# Mutating a minibinder against a Delftia Sel1 repeat protein

The target was a Sel1 repeat family protein from Delftia.

Target sequence: MNRDKQKKAMRKRYLARINLEAACNAQDSGCLDHAIELYALAAKFGSVEAMVNLGNLYSDSRGKKRNLLAKKLYKDAYKKGCAYGATALGCQYRIEGDLNAARIWFKRALKYGDLWAGDYLVEISPPISSNSFK

Starting binder sequence: MSRRIRLTRREYEVFRAYMSEEMRREFDELVEETGREPTEEQIVAFLRRLRIRDGQAYNIVAFHLKEKRGIKLGIR

Computed backbone of the complex, before any changes:
């Protein structure tokens, strides 16, 4: 019983890794539709990096539907502990001009360990002034 | 020919902090071999290995390099 569960978990990790590597190779070769399919498979098998990489591909496509898909993938990655999922969401909201949402997500990324998110947060925050006292 | 990118001291130290011991060793070797001025091609090759072997470190490092240095990993 425990041995079968362990074997299934190992097989799932292997499939996630193999499909992730194939997706990266397809993307590097310019076969973007194939890369998307392989990243989706790797994400199905639990690859958090595949969620982020697929999100990056969707965000680069410059479509409203694709941007929504990217945000969902980034959020799912963040929920699994990925700091960069929060960073990417912050960047998406920054591009859209929603700086309040962007700051929230950069703070979350910083909390999860993306130290560069502190820089991104400062860059979009107003400077400290007398009018911003509490 | 690929341009050379001078990594700042902060970039070097912060990137290393995210990496596994194995990837950190490979990164340190790249930095030593190039005097902290790897070519863009060398950075991309390292990032490709990092993407597979240390995906969390990869995403953080690669995003900074794209955002602040204009380095592309063959993805637009």
């Amino acid at each position: 019983m425990n041995r079968d569960k362990q074997k299934k978990a190992m097989r799932k990790r292997y499939l996630a890794r193999i499909n992730l590597e194939a997706a990266c190779n397809a993307q590097d070769s310019g076969c973007l539709d194939h890369a998307i399919e392989l990243y989706a498979l790797a994400a199905k098998f639990g690859s958090v990096e595949a969620m982020v990489n697929l999100g990056n591909l969707y965000s680069d496509s410059r479509g409203k539907k694709r941007n929504l898909l990217a945000k969902k993938l980034y959020k799912d990655a963040y929920k699994k502990g990925c700091a960069y999922g929060a960073t990417a969401l912050g960047c998406q909201y920054r591009i859209e001009g929603d700086l309040n949402a962007a700051r929230i997500w950069f703070k979350r990324a910083l909390k999860y360990g993306d130290l560069w998110a502190g820089d991104y947060l400062v860059e979009i925050s107003p400077p400290i002034s007398s009018n911003s006292f509490k | 020919m690929s341009r050379r990118i001078r990594l700042t001291r902060r970039e070097y130290e912060v990137f290393r902090a995210y990496m596994s011991e194995e990837m950190r060793r490979e990164f340190d070797e790249l930095v030593e071999e190039t005097g902290r001025e790897p070519t863009e091609e060398q950075i991309v090759a390292f990032l490709r290995r990092l993407r597979i072997r240390d995906g969390q470190a990869y995403n953080i490092v690669a995003f900074h390099l794209k955002e602040k240095r204009g380095i592309k990993l063959g993805i637009r």

All structures and mutation effects described here were predicted by computer, not measured.

1. E11K and I75E together were computed to be strongly unfavorable. In the starting design, the first baseline, binder Glu11 in helix 1 rested against target Trp116, while the binder's loop residue Ile75 grazed target Gln27. The variant could not be placed reliably on the target, so it was unclear whether the reversed charge or the lost hydrophobic side chain mattered more.

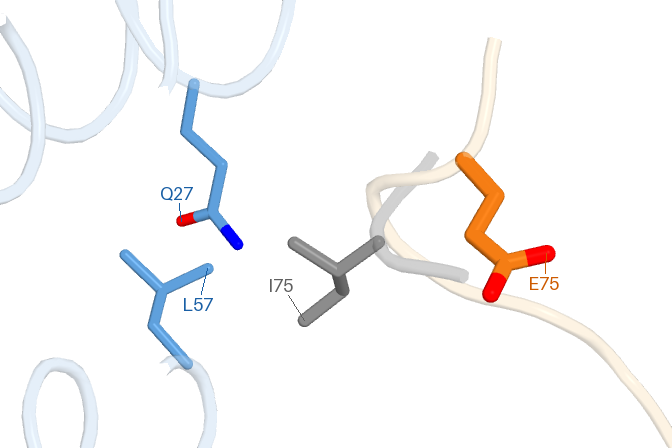
I75E overlaid on the baseline pose near target Gln27 and Leu57, with the old side chain gray, the new one orange and target residues blue. Throughout, dashed lines are the polar contacts of just the one model drawn; the text follows the consensus of the predictions, so the two can differ.

2. With R48A and I75A, the modelled interface deteriorated sharply. Binder Arg48 in helix 3 had formed a salt bridge with target Asp28. Alanine could supply neither that charge nor the bulk of Ile75, and no dependable binding arrangement emerged. Either truncation could have been responsible.

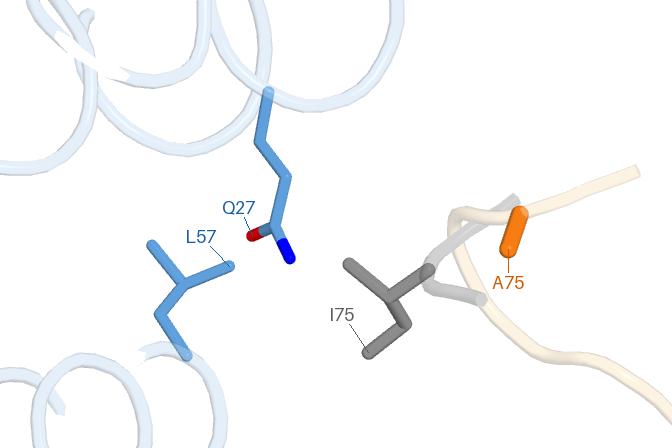
I75A overlaid on the baseline pose, with target Gln27 and Leu57.

3. Pairing G55Q with E67K was also computed to be highly unfavorable. In binder helix 4, Gly55 had lightly touched target Glu49, and Glu67 had formed a salt bridge with target Arg94. The variant's placement was uncertain, but lysine facing arginine would be expected to repel, and glutamine may have crowded the space left by glycine.

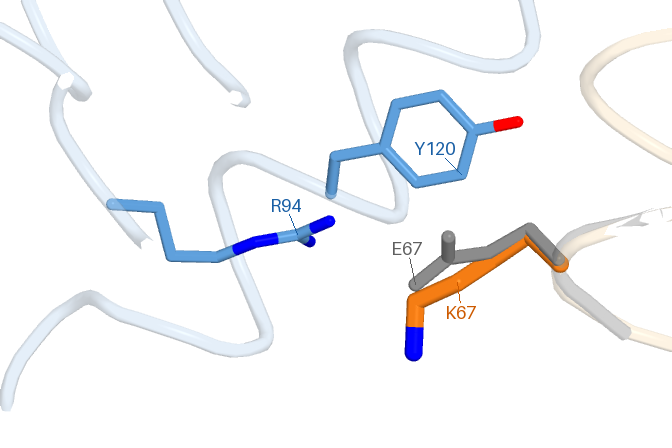
E67K overlaid on the baseline pose, with target Arg94 and Tyr120.

4. R76Y left the modelled interface about as good as before. The binder's last residue, in a loop, had only brushed target Asp60 as arginine and made no consistent contact as tyrosine. Its positive charge apparently contributed little, and the baseline was kept.

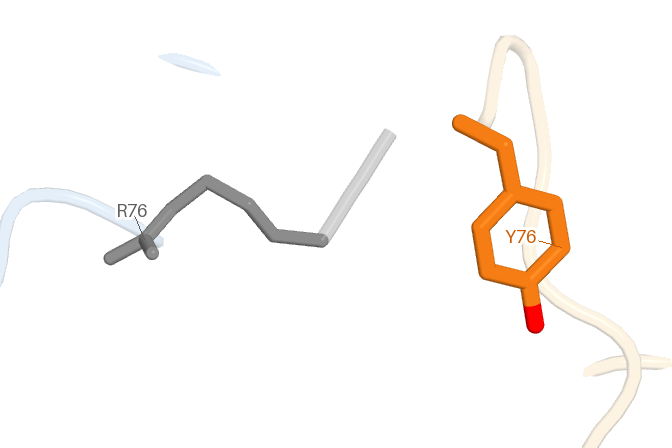
R76Y with the old binder overlaid on the new pose and no target residue near enough to draw.

5. The modelled interface became much worse with I52V and N59D. Binder Ile52 in helix 3 had leaned on target Glu21, and binder Asn59 in helix 4 on target Val52 and Tyr84. The variant had no trustworthy placement. Reduced packing from valine, or a new negative charge near target Glu49, might have been the cause.

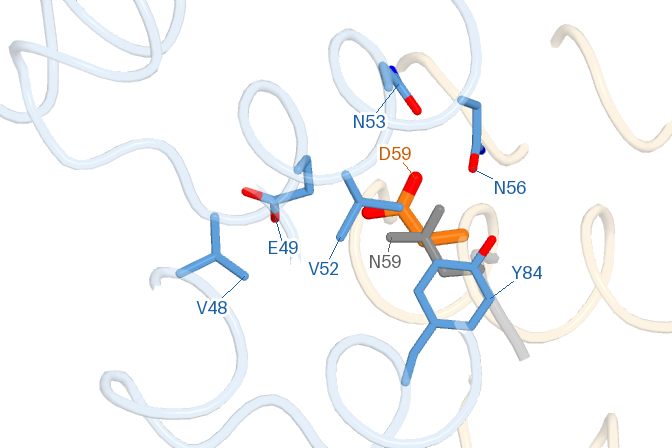
N59D among target Val48, Glu49, Val52, Asn53, Asn56 and Tyr84.

6. H64R was computed to be unfavorable. Like histidine, arginine at this helix 4 position lay against target Trp116, and it added a salt bridge to target Asp119. Elsewhere, however, binder Tyr18 lost its hydrogen bond to the backbone of target Gly113. The new charge pair may have come at the expense of the surrounding fit.

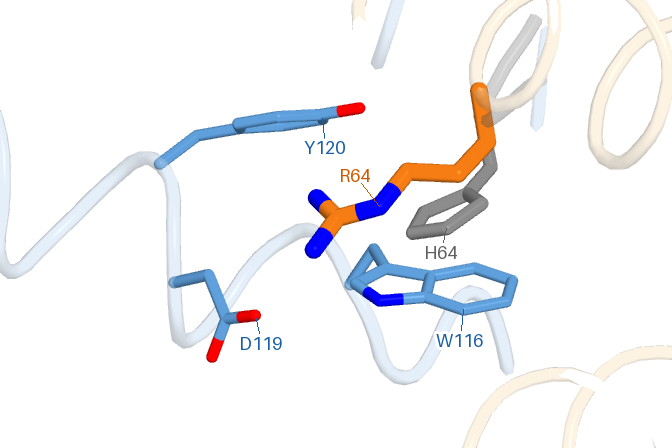
H64R beside target Trp116, Asp119 and Tyr120.

7. With F15D, the modelled interface improved greatly. Binder Phe15 in helix 1 had pressed against target Trp116, whereas aspartate formed a hydrogen bond to it. Tryptophan's ring carries an NH donor, so a small acceptor plausibly suited this spot better than a bulky hydrophobic ring. Binder His64 also gained contact with target Tyr120, while binder Asn59 lost contact with target Val52. This variant became the baseline.

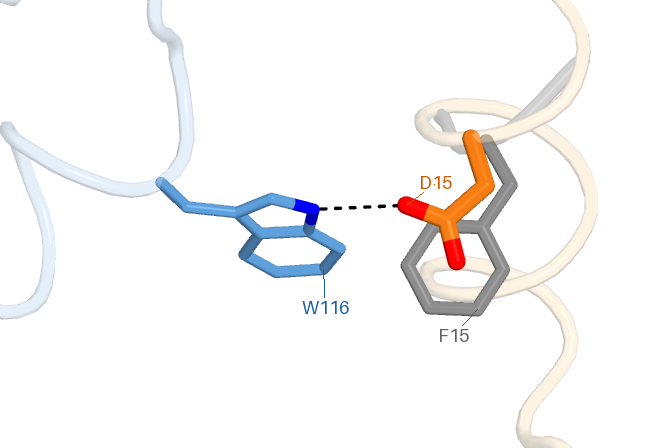
F15D beside target Trp116.

8. I60V and L73F, added to the new baseline, were computed to be very unfavorable. Binder position 60 in helix 4 still touched target Asp114, and loop position 73 had no lasting target contact before or after. Binder His64 lost its contact with target Tyr120, but this round could not separate the two mutations.

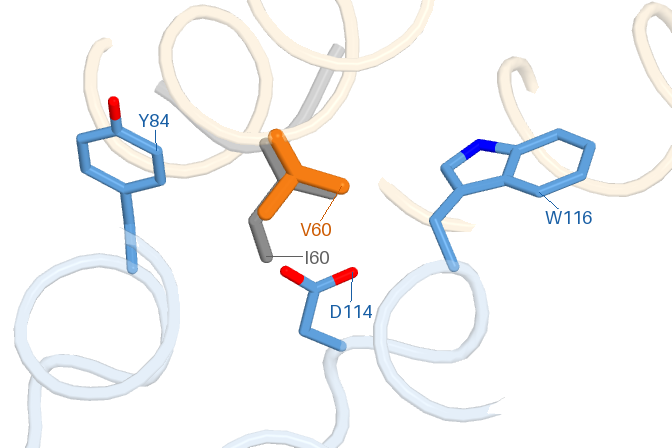
I60V from the double mutant, with target Tyr84, Asp114 and Trp116.

9. I60V alone made the modelled interface deteriorate severely, so L73F was not needed for such a drop. Valine kept the contact with target Asp114, and binder Lys66 even gained a salt bridge to target Asp60. The contacts did not explain the result, though isoleucine's extra carbon may have given a snugger fit.

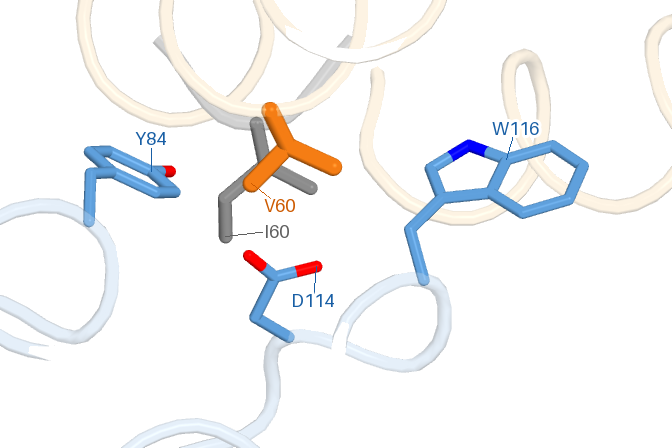
I60V as a single mutation, with target Tyr84, Asp114 and Trp116.

10. The combination of G55I and E67D was computed to be strongly unfavorable. Binder Ile55 reached target Leu20 and Glu49, and binder Lys66 paired with target Asp60. Binder Asp67 retained the salt bridge to target Arg94 but sat close to the negatively charged target Glu123. That repulsion, or the added bulk at position 55, may have outweighed the new contacts.

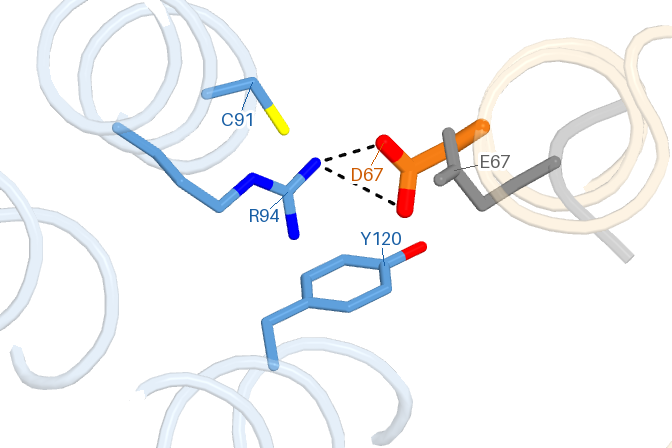
E67D with target Cys91, Arg94 and Tyr120.

11. Y18V was computed to be roughly neutral. Binder Tyr18 in helix 1 had hydrogen-bonded to the backbone of target Gly113 and Leu115, whereas valine only skimmed Gly113. Binder Asn59 regained target Val52, and binder His64 lost target Tyr120. The hydrogen bonds seemed dispensable, or their loss was offset, but the baseline kept tyrosine.

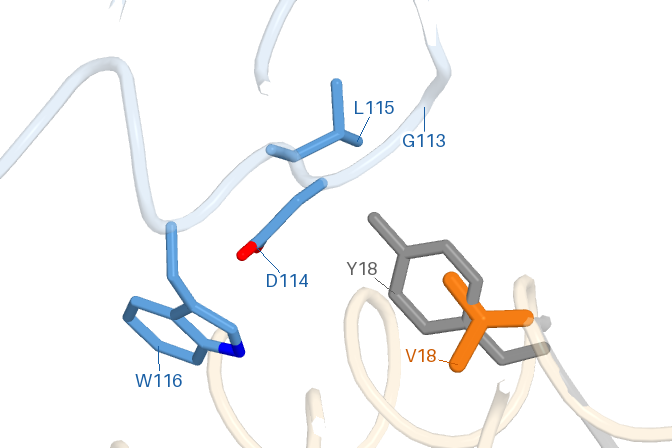
Y18V with target Gly113, Asp114, Leu115 and Trp116.

12. R51D caused a large deterioration in the modelled interface. Binder Arg51 in helix 3 had formed a salt bridge with target Asp28, and the variant found no convincing position on the target. Turning an attractive pair into two neighboring acids was the likely reason.

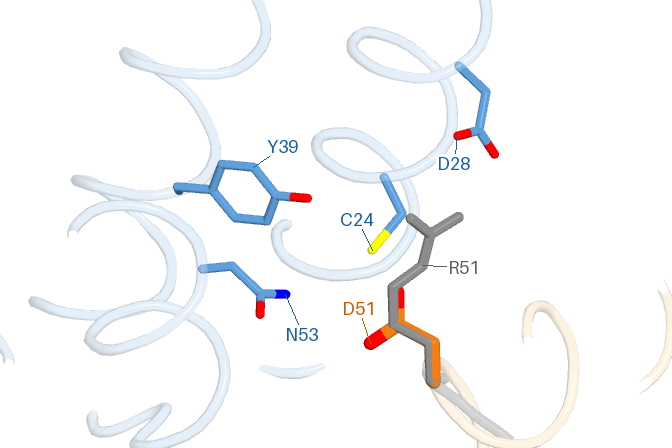
R51D overlaid on the baseline pose, with target Cys24, Asp28, Tyr39 and Asn53.

13. H64Y made no appreciable difference to the computed outcome and was not adopted in this round. Tyrosine lay against target Trp116 and Tyr120 just as histidine had, while binder Arg51 gained a hydrogen bond to target Gln27. One aromatic ring apparently could stand in for another here.

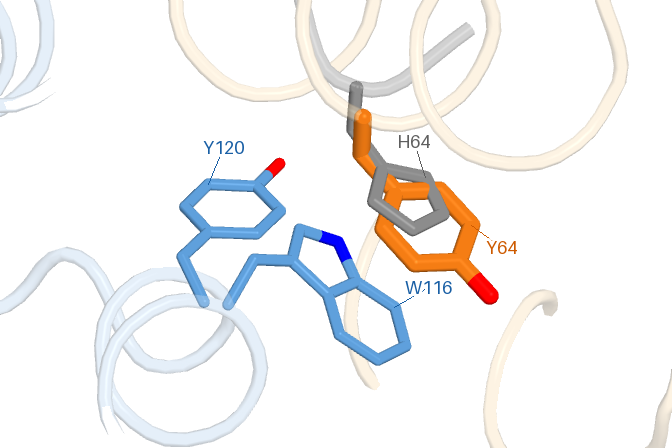
H64Y beside target Trp116 and Tyr120.

14. The modelled interface deteriorated with N59L. Binder Asn59 had touched target Tyr84, and leucine extended that contact to target Glu49 and Val52. More packing did not help, perhaps because a purely hydrophobic side chain was a poor match for a site bordered by the target's polar Glu49 and Asn53.

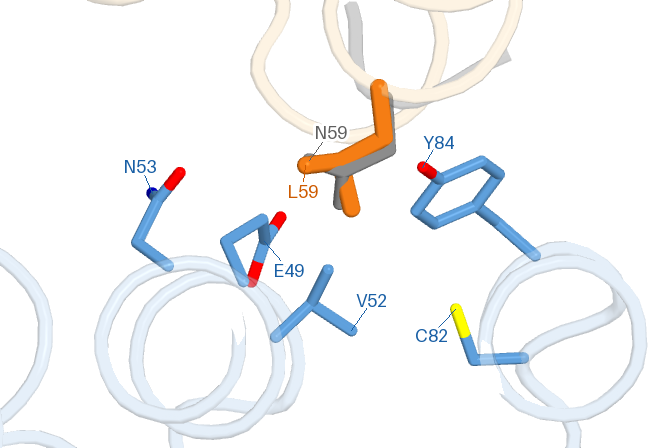
N59L among target Glu49, Val52, Asn53, Cys82 and Tyr84.

15. I75L was computed to be neither favorable nor unfavorable. In this baseline, binder Ile75 had no persistent target contact, while leucine settled against target Gln27. That extra touch from the loop appeared to be worth little, and isoleucine stayed.

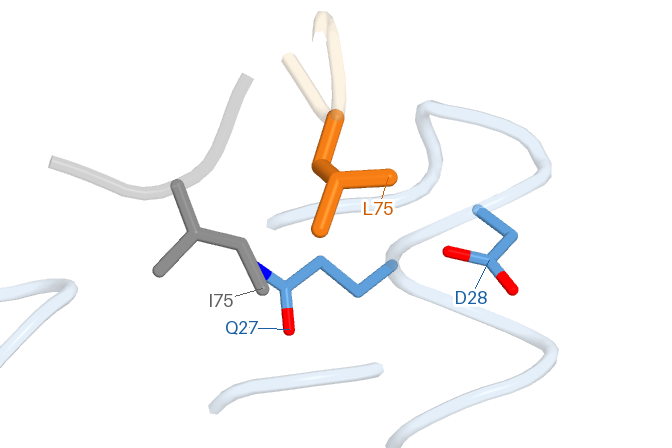
I75L near target Gln27 and Asp28, with the old binder overlaid on the new pose.

16. With R48Y and K68D, the modelled interface deteriorated badly. Binder Arg48 had paired with target Asp28, and binder Lys68 in helix 4 with target Glu123. Both positive charges were removed, and the complex could no longer be modelled reliably. Aspartate may also have repelled Glu123, although neither mutation was tested alone.

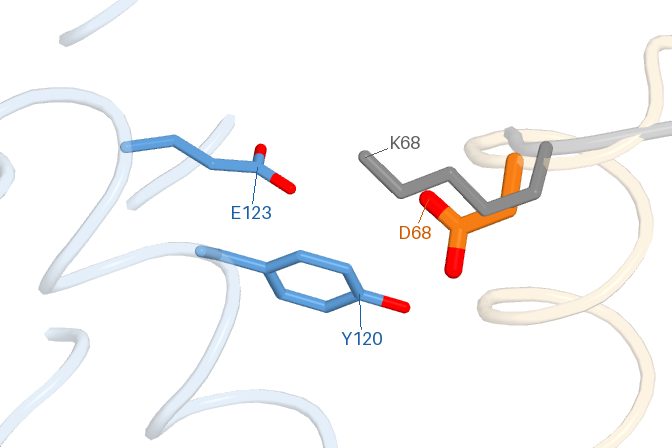
K68D overlaid on the baseline pose, with target Tyr120 and Glu123.

17. H64Y and R76M together were computed to be favorable. Binder Tyr64 kept the contacts with target Trp116 and Tyr120 and added a backbone hydrogen bond with Tyr120. In the binder's loop, Arg76 had grazed target Gln27; now Met76 rested on target Asn56, and binder Ile75 gained target Leu57 and Asp60. Since H64Y alone had been neutral, methionine may have helped seat the loop, by itself or together with tyrosine. Both mutations entered the baseline.

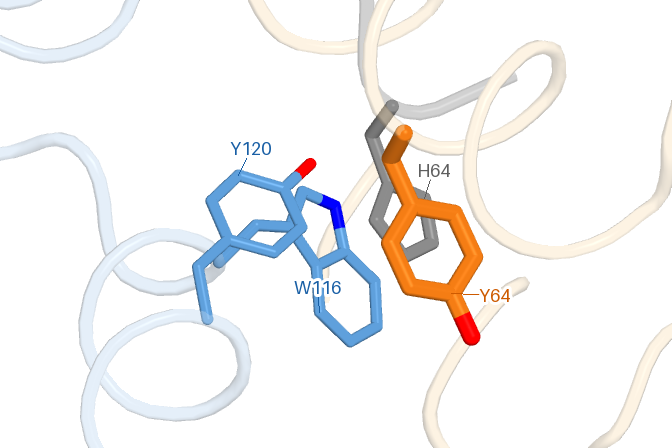
H64Y from the double mutant, with target Trp116 and Tyr120.

18. R51E with Y64M made the modelled interface far worse. Binder Arg51 had touched target Cys24, hydrogen-bonded to target Gln27 and Tyr39, and paired with target Asp28. The variant's placement was unresolved. Glutamate probably disrupted that network, echoing R51D, while removing the binder's ring beside target Trp116 and Tyr120 may have added to the cost.

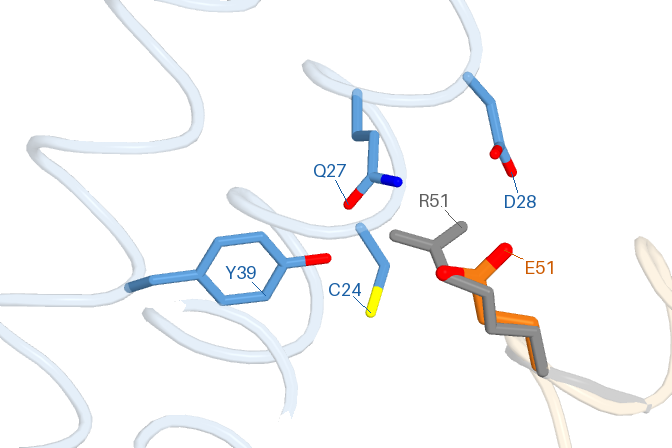
R51E overlaid on the baseline pose, with target Cys24, Gln27, Asp28 and Tyr39.

19. R51H and K68Y were computed to be highly unfavorable as a pair, and gave no dependable complex. Histidine, shorter and mostly uncharged, was unlikely to reproduce the network of binder Arg51. Binder Lys68 had lain along target Tyr120 and formed a salt bridge with target Glu123, a bond tyrosine could not make. The share of each mutation remained unknown.

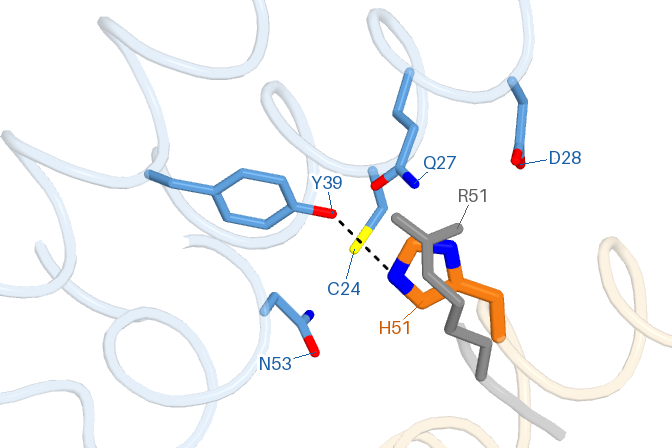
R51H with target Cys24, Gln27, Asp28, Tyr39 and Asn53.

The best design came from round 17 and carried F15D, H64Y and R76M. Its modelled interface was greatly improved over the start and was predicted with confidence.

Final binder sequence: MSRRIRLTRREYEVDRAYMSEEMRREFDELVEETGREPTEEQIVAFLRRLRIRDGQAYNIVAFYLKEKRGIKLGIM

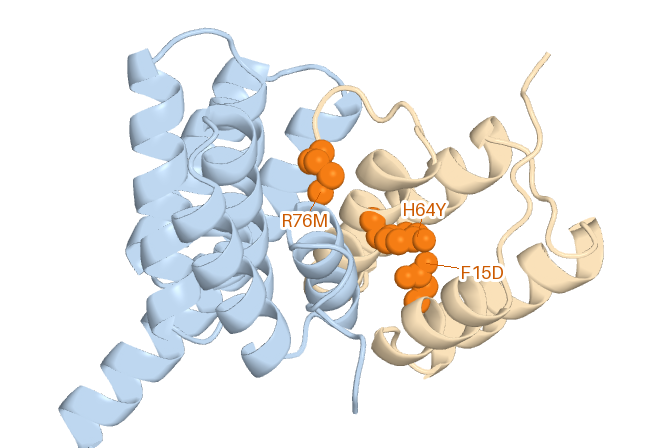
The final complex, with the target pale blue, the binder pale orange and the side chains changed by F15D, H64Y and R76M as orange spheres.

The predictions favored a binder that surrounded target Trp116. Binder Arg10, Glu11 and Val14 lay against it, with Arg10 also pairing with target Asp119, and a small hydrogen-bond acceptor at position 15 gave the clearest gain. In binder helix 4, they favored isoleucine at 60, asparagine over leucine at 59, and histidine or tyrosine over arginine at 64. Binder Phe63 contacted target Tyr84, Thr87, Cys91 and Tyr120, but was never varied.

They also favored complementary charges: binder Arg51 facing target Asp28 and, on evidence from paired mutations only, binder Glu67 facing target Arg94 and binder Lys68 facing target Glu123. Binder positions 18, 75 and 76 tolerated some change, and the best design ended in the hydrophobic pair Ile75 and Met76. The changes to avoid, according to these models, were reversing those charges, trimming Ile60 to valine, and adding contacts without regard to the polarity and fit of the surrounding site.